The target is cytochrome C from an Oceanospirillaceae bacterium.

Target sequence: MMIHTIKHTMALTLMLLGLASAASVSAHDGASGVVKTRKDAMADMADAMKAMAKVVKGKTAYAPQLFIDNGTTIVGHSAMLVDLFPAGSKQGKSEAKQLIWQQWDDFVTLAQRTETAAQGLVDMAQQGSELRPLKKQFAKLGGSCKACHQDYRQKK

Starting minibinder sequence: LSERIIGAAAALRGDDADADDAVLSIFLPPEDMRQVRRLGRRLRRARPRMSPRERRRLRRLADETFDELSDEFFGAPPEAF

Computed backbone of the complex, before any changes:
Amino acid sequence: MMIHTIKHTMALTLMLLGLASAASVSAHDGASGVVKTRKDAMADMADAMKAMAKVVKGKTAYAPQLFIDNGTTIVGHSAMLVDLFPAGSKQGKSEAKQLIWQQWDDFVTLAQRTETAAQGLVDMAQQGSELRPLKKQFAKLGGSCKACHQDYRQKK
Amino acid sequence: LSERIIGAAAALRGDDADADDAVLSIFLPPEDMRQVRRLGRRLRRARPRMSPRERRRLRRLADETFDELSDEFFGAPPEAF
């Protein structure tokens, strides 16, 4: 009974490990590696912020779904952000300051602040917030981006 | 006095001024924001005496300035990341 159960578990585990290994190789398509991945994540977040900024200034009509969708994009990227900065990943002309890895706990805290501010924006939009309070939450989110960039992005 | 400071100051409006200040503070350093706030108060006091043409010109400058500031800050991601 137990010996037969162990055989099936071992076979299933090997299949899952094989599948996960194949997925990992596909996810690492060989470009700049993690540096390219974090640049793409920052581009996605920047595009999300720009889309919301058009509503905040009154250029685009207020639609709560726009903040839900774009805020969720930022939540997802900021939740995974620290995984994109492994030790030793400052390469070439990357603008990432070495200070990130010297002050890792503070860097993690700022990433969590960004995630929390983005989730707060999503929650407010889902609850039918008026645009004025949503503007203030957008500014809080933008301020967390600014804080991280000031401490950990090398100026040109 | 640069057009960026004038345009940002024109973007500070009435009851939303503190929310608009918070948003502009994303894009601008503190020394520029001090000038923006000071000029914003002057523009708000002058606005009742402005012609409709002058008000439209300031609104266009405010909109253009906001777009420039947001595009510079949220534009192509920096090489740092």

All structures and effects on binding described here are computed predictions, not measurements.

Is the binder mutation F73->D, at a helix 4 ring resting against target C145 and K146, deleterious to binding? Yes, it is predicted to be, so the starting design remains the parent, the one each mutant is built on until another improves on it. The aspartate forms a salt bridge with K146 but leaves C145, suggesting that charge cannot replace the ring's packing.

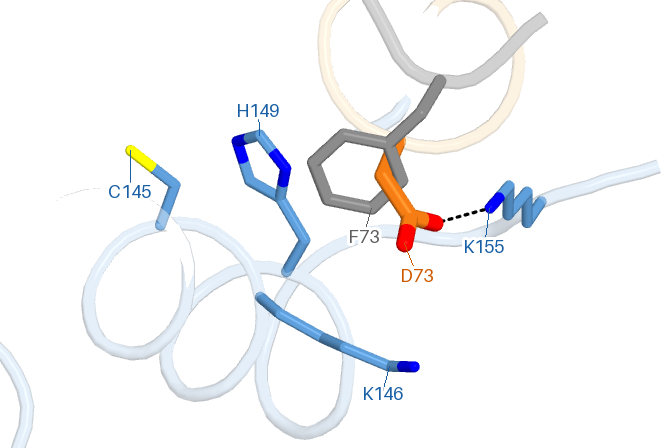
F73->D beside target C145 and K146, with the old side chain gray, the new one orange and target residues blue. These views use one predicted model apiece and draw its polar contacts as dashes; the text counts only contacts that most of the models share.

How is the favorability of binding affected by A19->L and F73->L, where the helix 2 alanine touches target K135 and K136, and the ring C145 and K146? It goes down in the prediction. Binder L19 only grazes K135, while L73 keeps K146 and gains backbone hydrogen bonds to target H149 and R153 but loses C145. Either leucine may fit poorly.

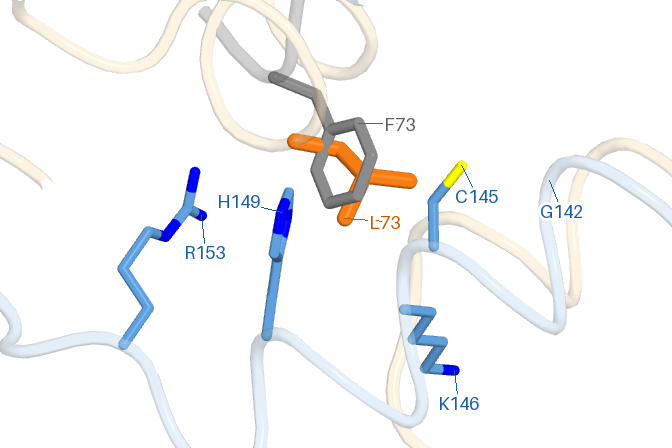
F73->L among target C145, K146, H149 and R153.

Are L12->R, in a loop with no lasting target contact, and G75->D, at a helix 4 glycine brushing target K50, a good idea or a bad one? A good one: predicted affinity rises, and this mutant becomes the parent. Binder D75 and D71 both form salt bridges with K50, while R12 stays unengaged. Charge pairing is the likely gain, though neither mutation is tested alone.

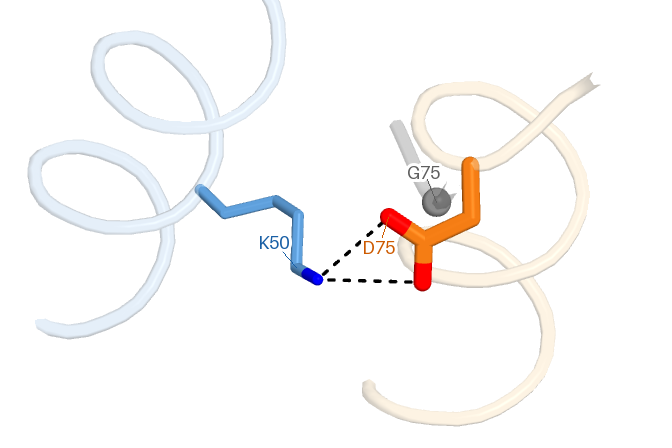
G75->D next to target K50.

What's the verdict on E79->D and F81->Q, where E79 shares a backbone hydrogen bond with target E95, and F81 nestles among target R38, M42, F85, A96, H149, Y152 and R153? Unfavorable: modelled binding is weaker. Both new residues merely skim the target. Glutamine is probably too polar for the ring's pocket, although D79 may share the blame.

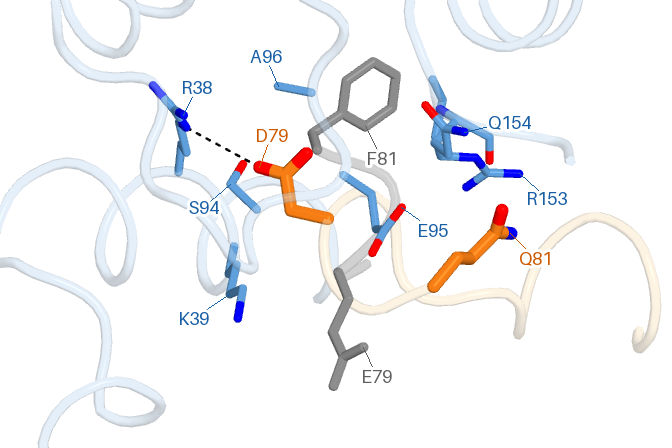
F81->Q and E79->D near target R38, E95 and R153, with the old binder laid onto the new pose.

Do E79->L and A80->S, at residues meeting target E95 and R153 respectively, harm binding? No, they are predicted to be neutral, and the parent stays. Both replacements make only glancing contacts, so the bond to E95 seems dispensable. That points toward F81 as the source of the previous loss.

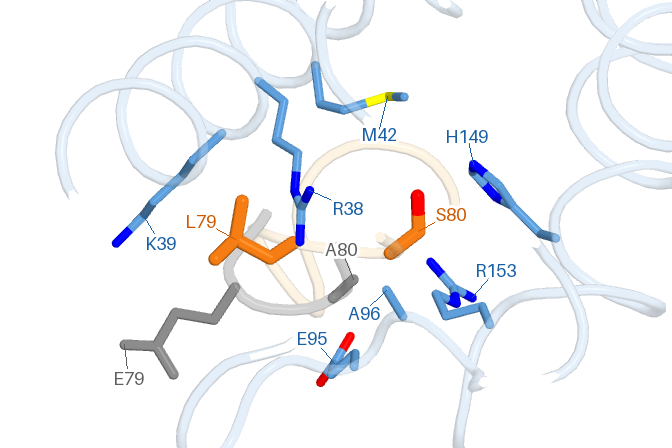
E79->L and A80->S near target K39, E95, A96 and R153.

How does binding respond to D67->R and F73->Y, where D67 pairs with target K57 and K59, and F73 lies against C145 and K146? Its computed favorability falls sharply. No reliable bound arrangement emerges, so contacts cannot explain why. Arginine may repel the lysines, and the tyrosine hydroxyl may be hard to accommodate.

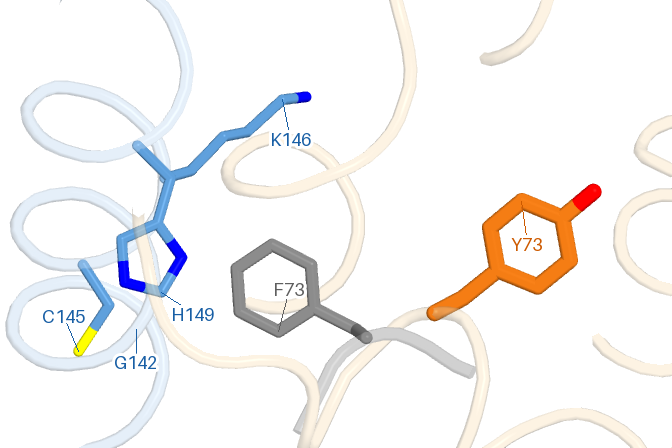
F73->Y near target C145 and K146, with the mutant laid onto the earlier design's pose.

Is A19->G, removing the methyl group that touches target K135 and K136, a good idea or a bad one? Neither, really: predicted binding holds steady, and the parent keeps alanine. Glycine hardly reaches either lysine, which suggests that this small contact contributes little.

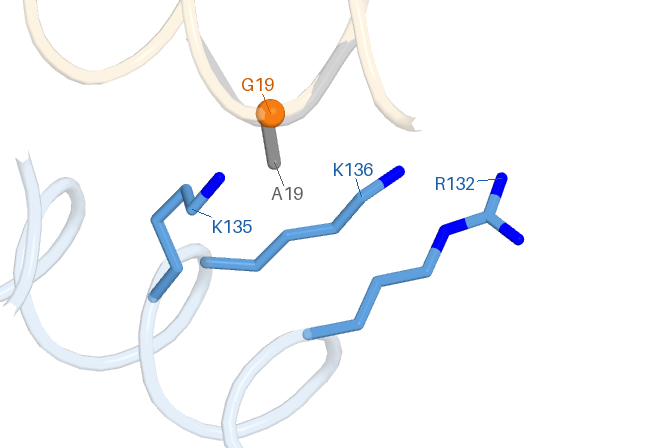
A19->G beside target R132, K135 and K136.

What's the verdict on A19->Q and F81->T, changing that same alanine and the ring lodged by target M42 and F85? Very unfavorable: modelled binding is far weaker. Binder Q19 leans on target R132, but T81 finds no lasting partner. An emptied pocket is the likely cause, though glutamine's effect is not separated out.

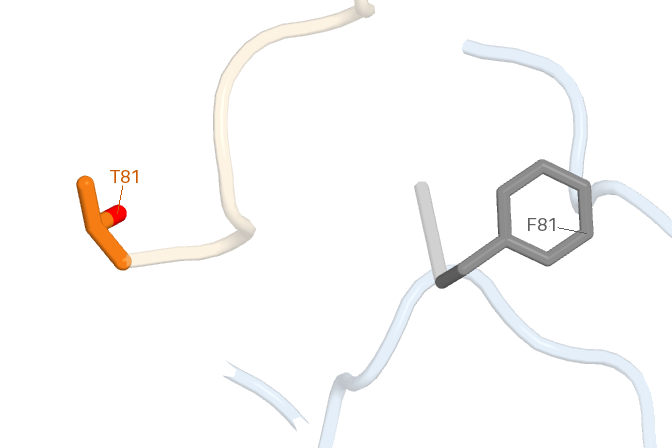
F81->T, with the old binder laid onto the new pose and no target residue close enough to draw.

Are F74->M and P78->Y deleterious, given that F74 covers target A46, M49 and K50, and P78 touches K39? Yes, severely so in the prediction. The binder cannot be placed with confidence, leaving no contacts to interpret. Flexible methionine may be a poor substitute for a flat ring, or tyrosine may disturb the shape that proline sets.

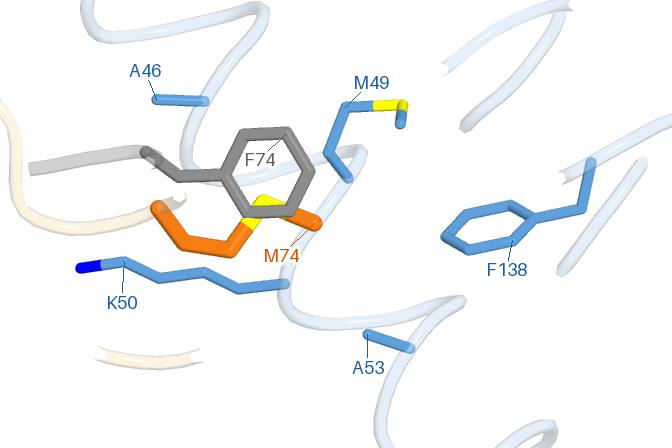
F74->M among target A46, M49, K50 and F138.

How is the favorability of binding affected by A80->M, at the alanine against target R153? It is essentially unchanged in the calculation, and the mutation is not kept. Methionine retains R153 and also reaches target Q154, but lying along these polar side chains apparently adds little.

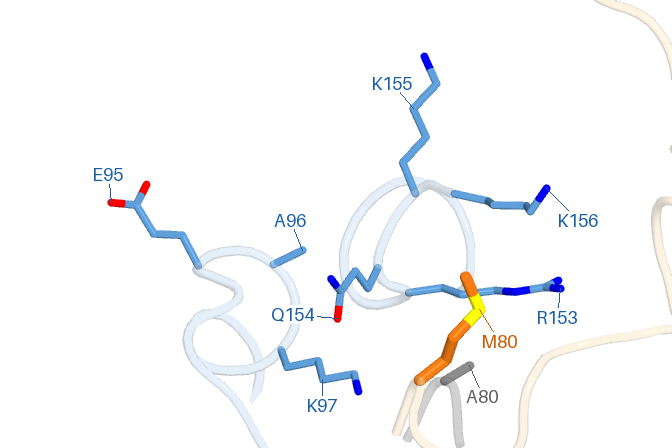
A80->M beside target R153 and Q154.

Good idea or bad: P78->Q and E79->Q, where the proline touches target K39 and the glutamate's backbone bonds to E95? Neither: expected binding stays level, and the parent stands. Binder Q78 has no stable contact and Q79 just brushes E95, so both original interactions look peripheral. This casts suspicion on F74->M in the earlier pair, though tyrosine at 78 could behave differently from glutamine.

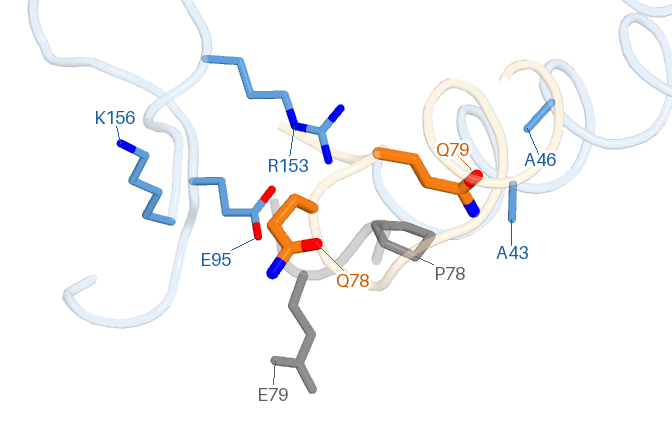
P78->Q and E79->Q near target A43, E95 and R153, with the old binder laid onto the new pose.

What's the verdict on L28->N, in a loop whose backbone bonds to target K146, with F66->Y, at a helix 4 ring against target A53 and K57? Strongly unfavorable: predicted binding is much weaker. Binder N28 loses the bond, and Y66 keeps K57 but not A53. The loop may shift, or the hydroxyl may displace the ring.

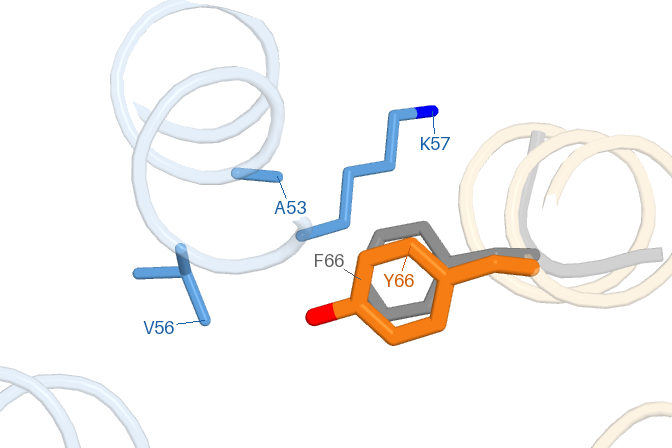
F66->Y beside target A53, V56 and K57.

Is P77->L, at a helix 4 proline that only grazes target E95, deleterious? No, it is predicted to be advantageous, and it joins the parent. Leucine settles against target H149 and binder P78 gains target A43, although F81 loses its packing with R153. Greater nonpolar reach probably helps, as may release from proline's backbone constraint.

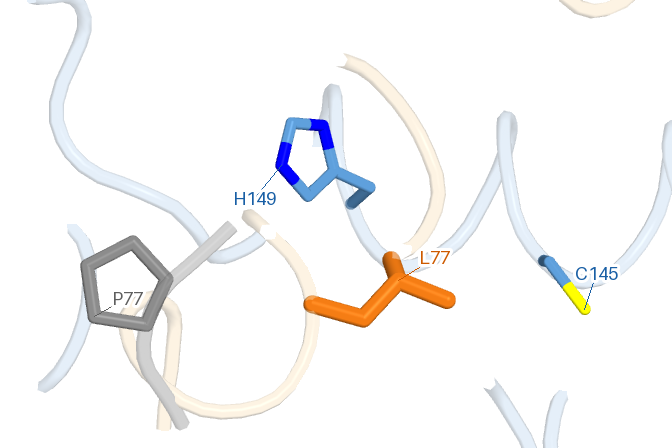
P77->L near target C145 and H149, with the old binder laid onto the new pose.

How does binding respond to D18->E and S70->L, where D18 in helix 2 bridges target R132 and K136, and S70 in helix 4 lightly touches K50 and A53? Its computed favorability drops steeply. Binder E18 holds only K136, L70 meets target K57, and binder contacts with K135 and F138 are lost elsewhere. Either larger side chain could be pushing the surfaces out of register.

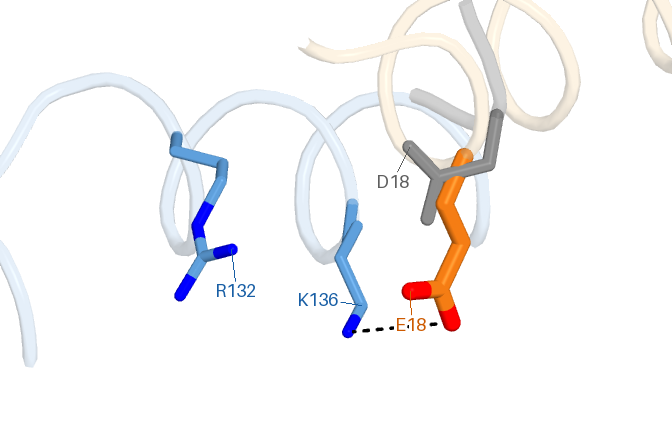
D18->E beside target R132 and K136.

Is R42->E, a charge reversal in helix 3 with no lasting target contact, a good idea or a bad one? Neither: modelled affinity barely moves, and arginine stays. Glutamate is equally unengaged, which probably explains the indifference, despite some added packing by binder L77 and F81.

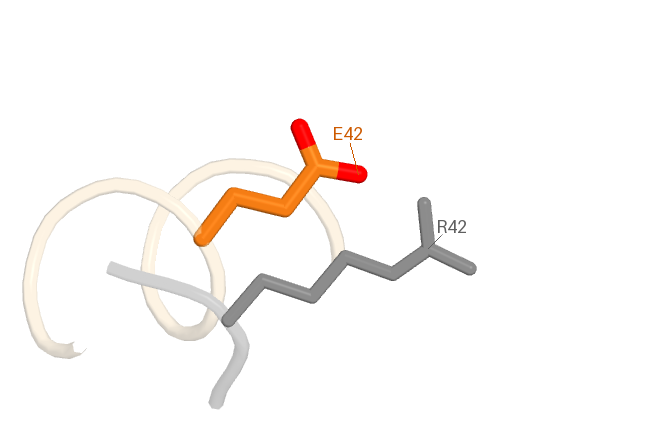
R42->E, with no target residue close enough to draw.

What's the verdict on E3->R, at a helix 1 position without a target partner, and R13->H, at a loop arginine close to target K135? Favorable: predicted binding is stronger, and both enter the parent. Binder H13 rests against target K59, while R3 remains free. Relief of repulsion between positive charges is a plausible reason, but the two mutations are not tested separately.

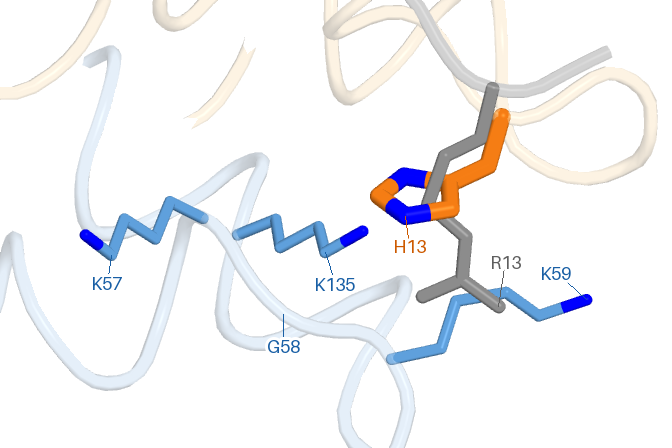
R13->H near target K57, K59 and K135.

Do I26->Y and F66->E harm binding, where I26 in helix 2 fits against target F138, A139 and G142, and F66 against A53 and K57? Yes, the predicted loss is large. With no dependable bound structure, the reason is uncertain. Tyrosine may be too bulky for its site, and glutamate gives up a broad nonpolar face.

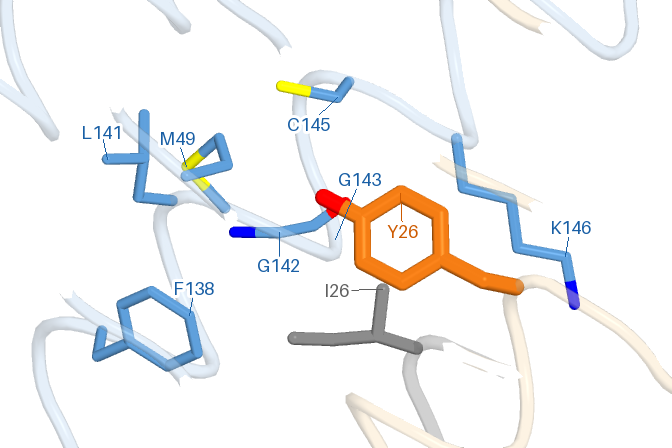
I26->Y among target M49, F138, G142 and K146.

How is the favorability of binding affected by D20->E, at an aspartate paired with target K135, and S70->I, at the serine skimming K50 and A53? It goes far down in the prediction, and the complex is too uncertain to read contacts from. Both mutants that enlarge S70 fare badly, hinting at crowding, but each also lengthens an aspartate.

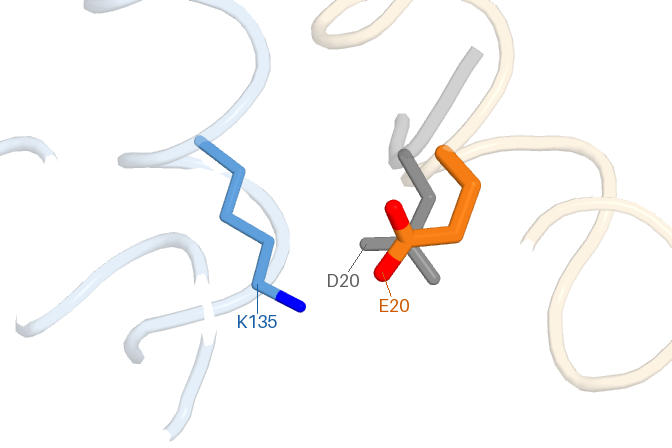
D20->E next to target K135.

Good idea or bad: I26->L and A80->V, changing the isoleucine on target F138, A139 and G142 and the alanine on R153? Neither: expected binding holds, and the parent is retained. Binder L26 keeps G142 and bonds through its backbone to target K146, while V80 adds H149. Binder F73 and F74 lose C145 and A46 respectively, so gains and losses may cancel.

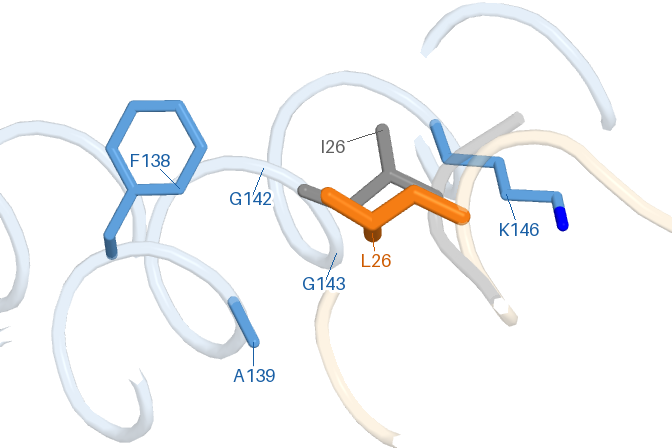
I26->L beside target F138, A139, G142 and K146.

The best design carries E3->R, L12->R, R13->H, G75->D and P77->L. It is predicted to bind far better than the start, with a confidently modelled interface.

Final sequence: LSRRIIGAAAARHGDDADADDAVLSIFLPPEDMRQVRRLGRRLRRARPRMSPRERRRLRRLADETFDELSDEFFDALPEAF

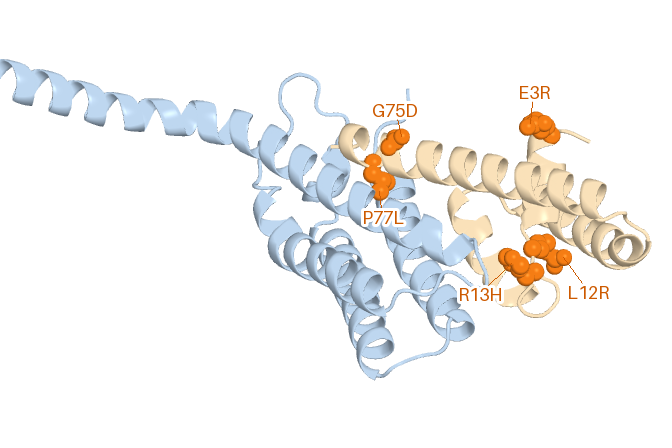
The whole final complex, with the target pale blue, the binder pale orange and side chains that differ from the start as orange spheres.

Against this target, the predictions favor nonpolar packing bordered by acidic side chains. They favor keeping phenylalanine at binder 66, 73, 74 and 81, facing target A53, C145, M49 and the M42/F85 pocket respectively, though only position 73 is tested alone. Binder 26 suits isoleucine or leucine near target G142, and 77 suits leucine against H149. Around this core, binder D16, D18 and D20 engage the target's R132, K135 and K136 cluster, while D15, D67 and D75 pair with K59, K57 and K50 respectively.

Binder positions 42 and 78 to 80 tolerate some substitutions without predicted gain. With the caution that most of the evidence comes from paired mutations, the predictions favor small residues at binder 19 and 70 and aspartate over glutamate at 18 and 20. They argue against positive charge facing the target's lysines, as at binder 13 and 67, and against trading the phenylalanines for polar side chains.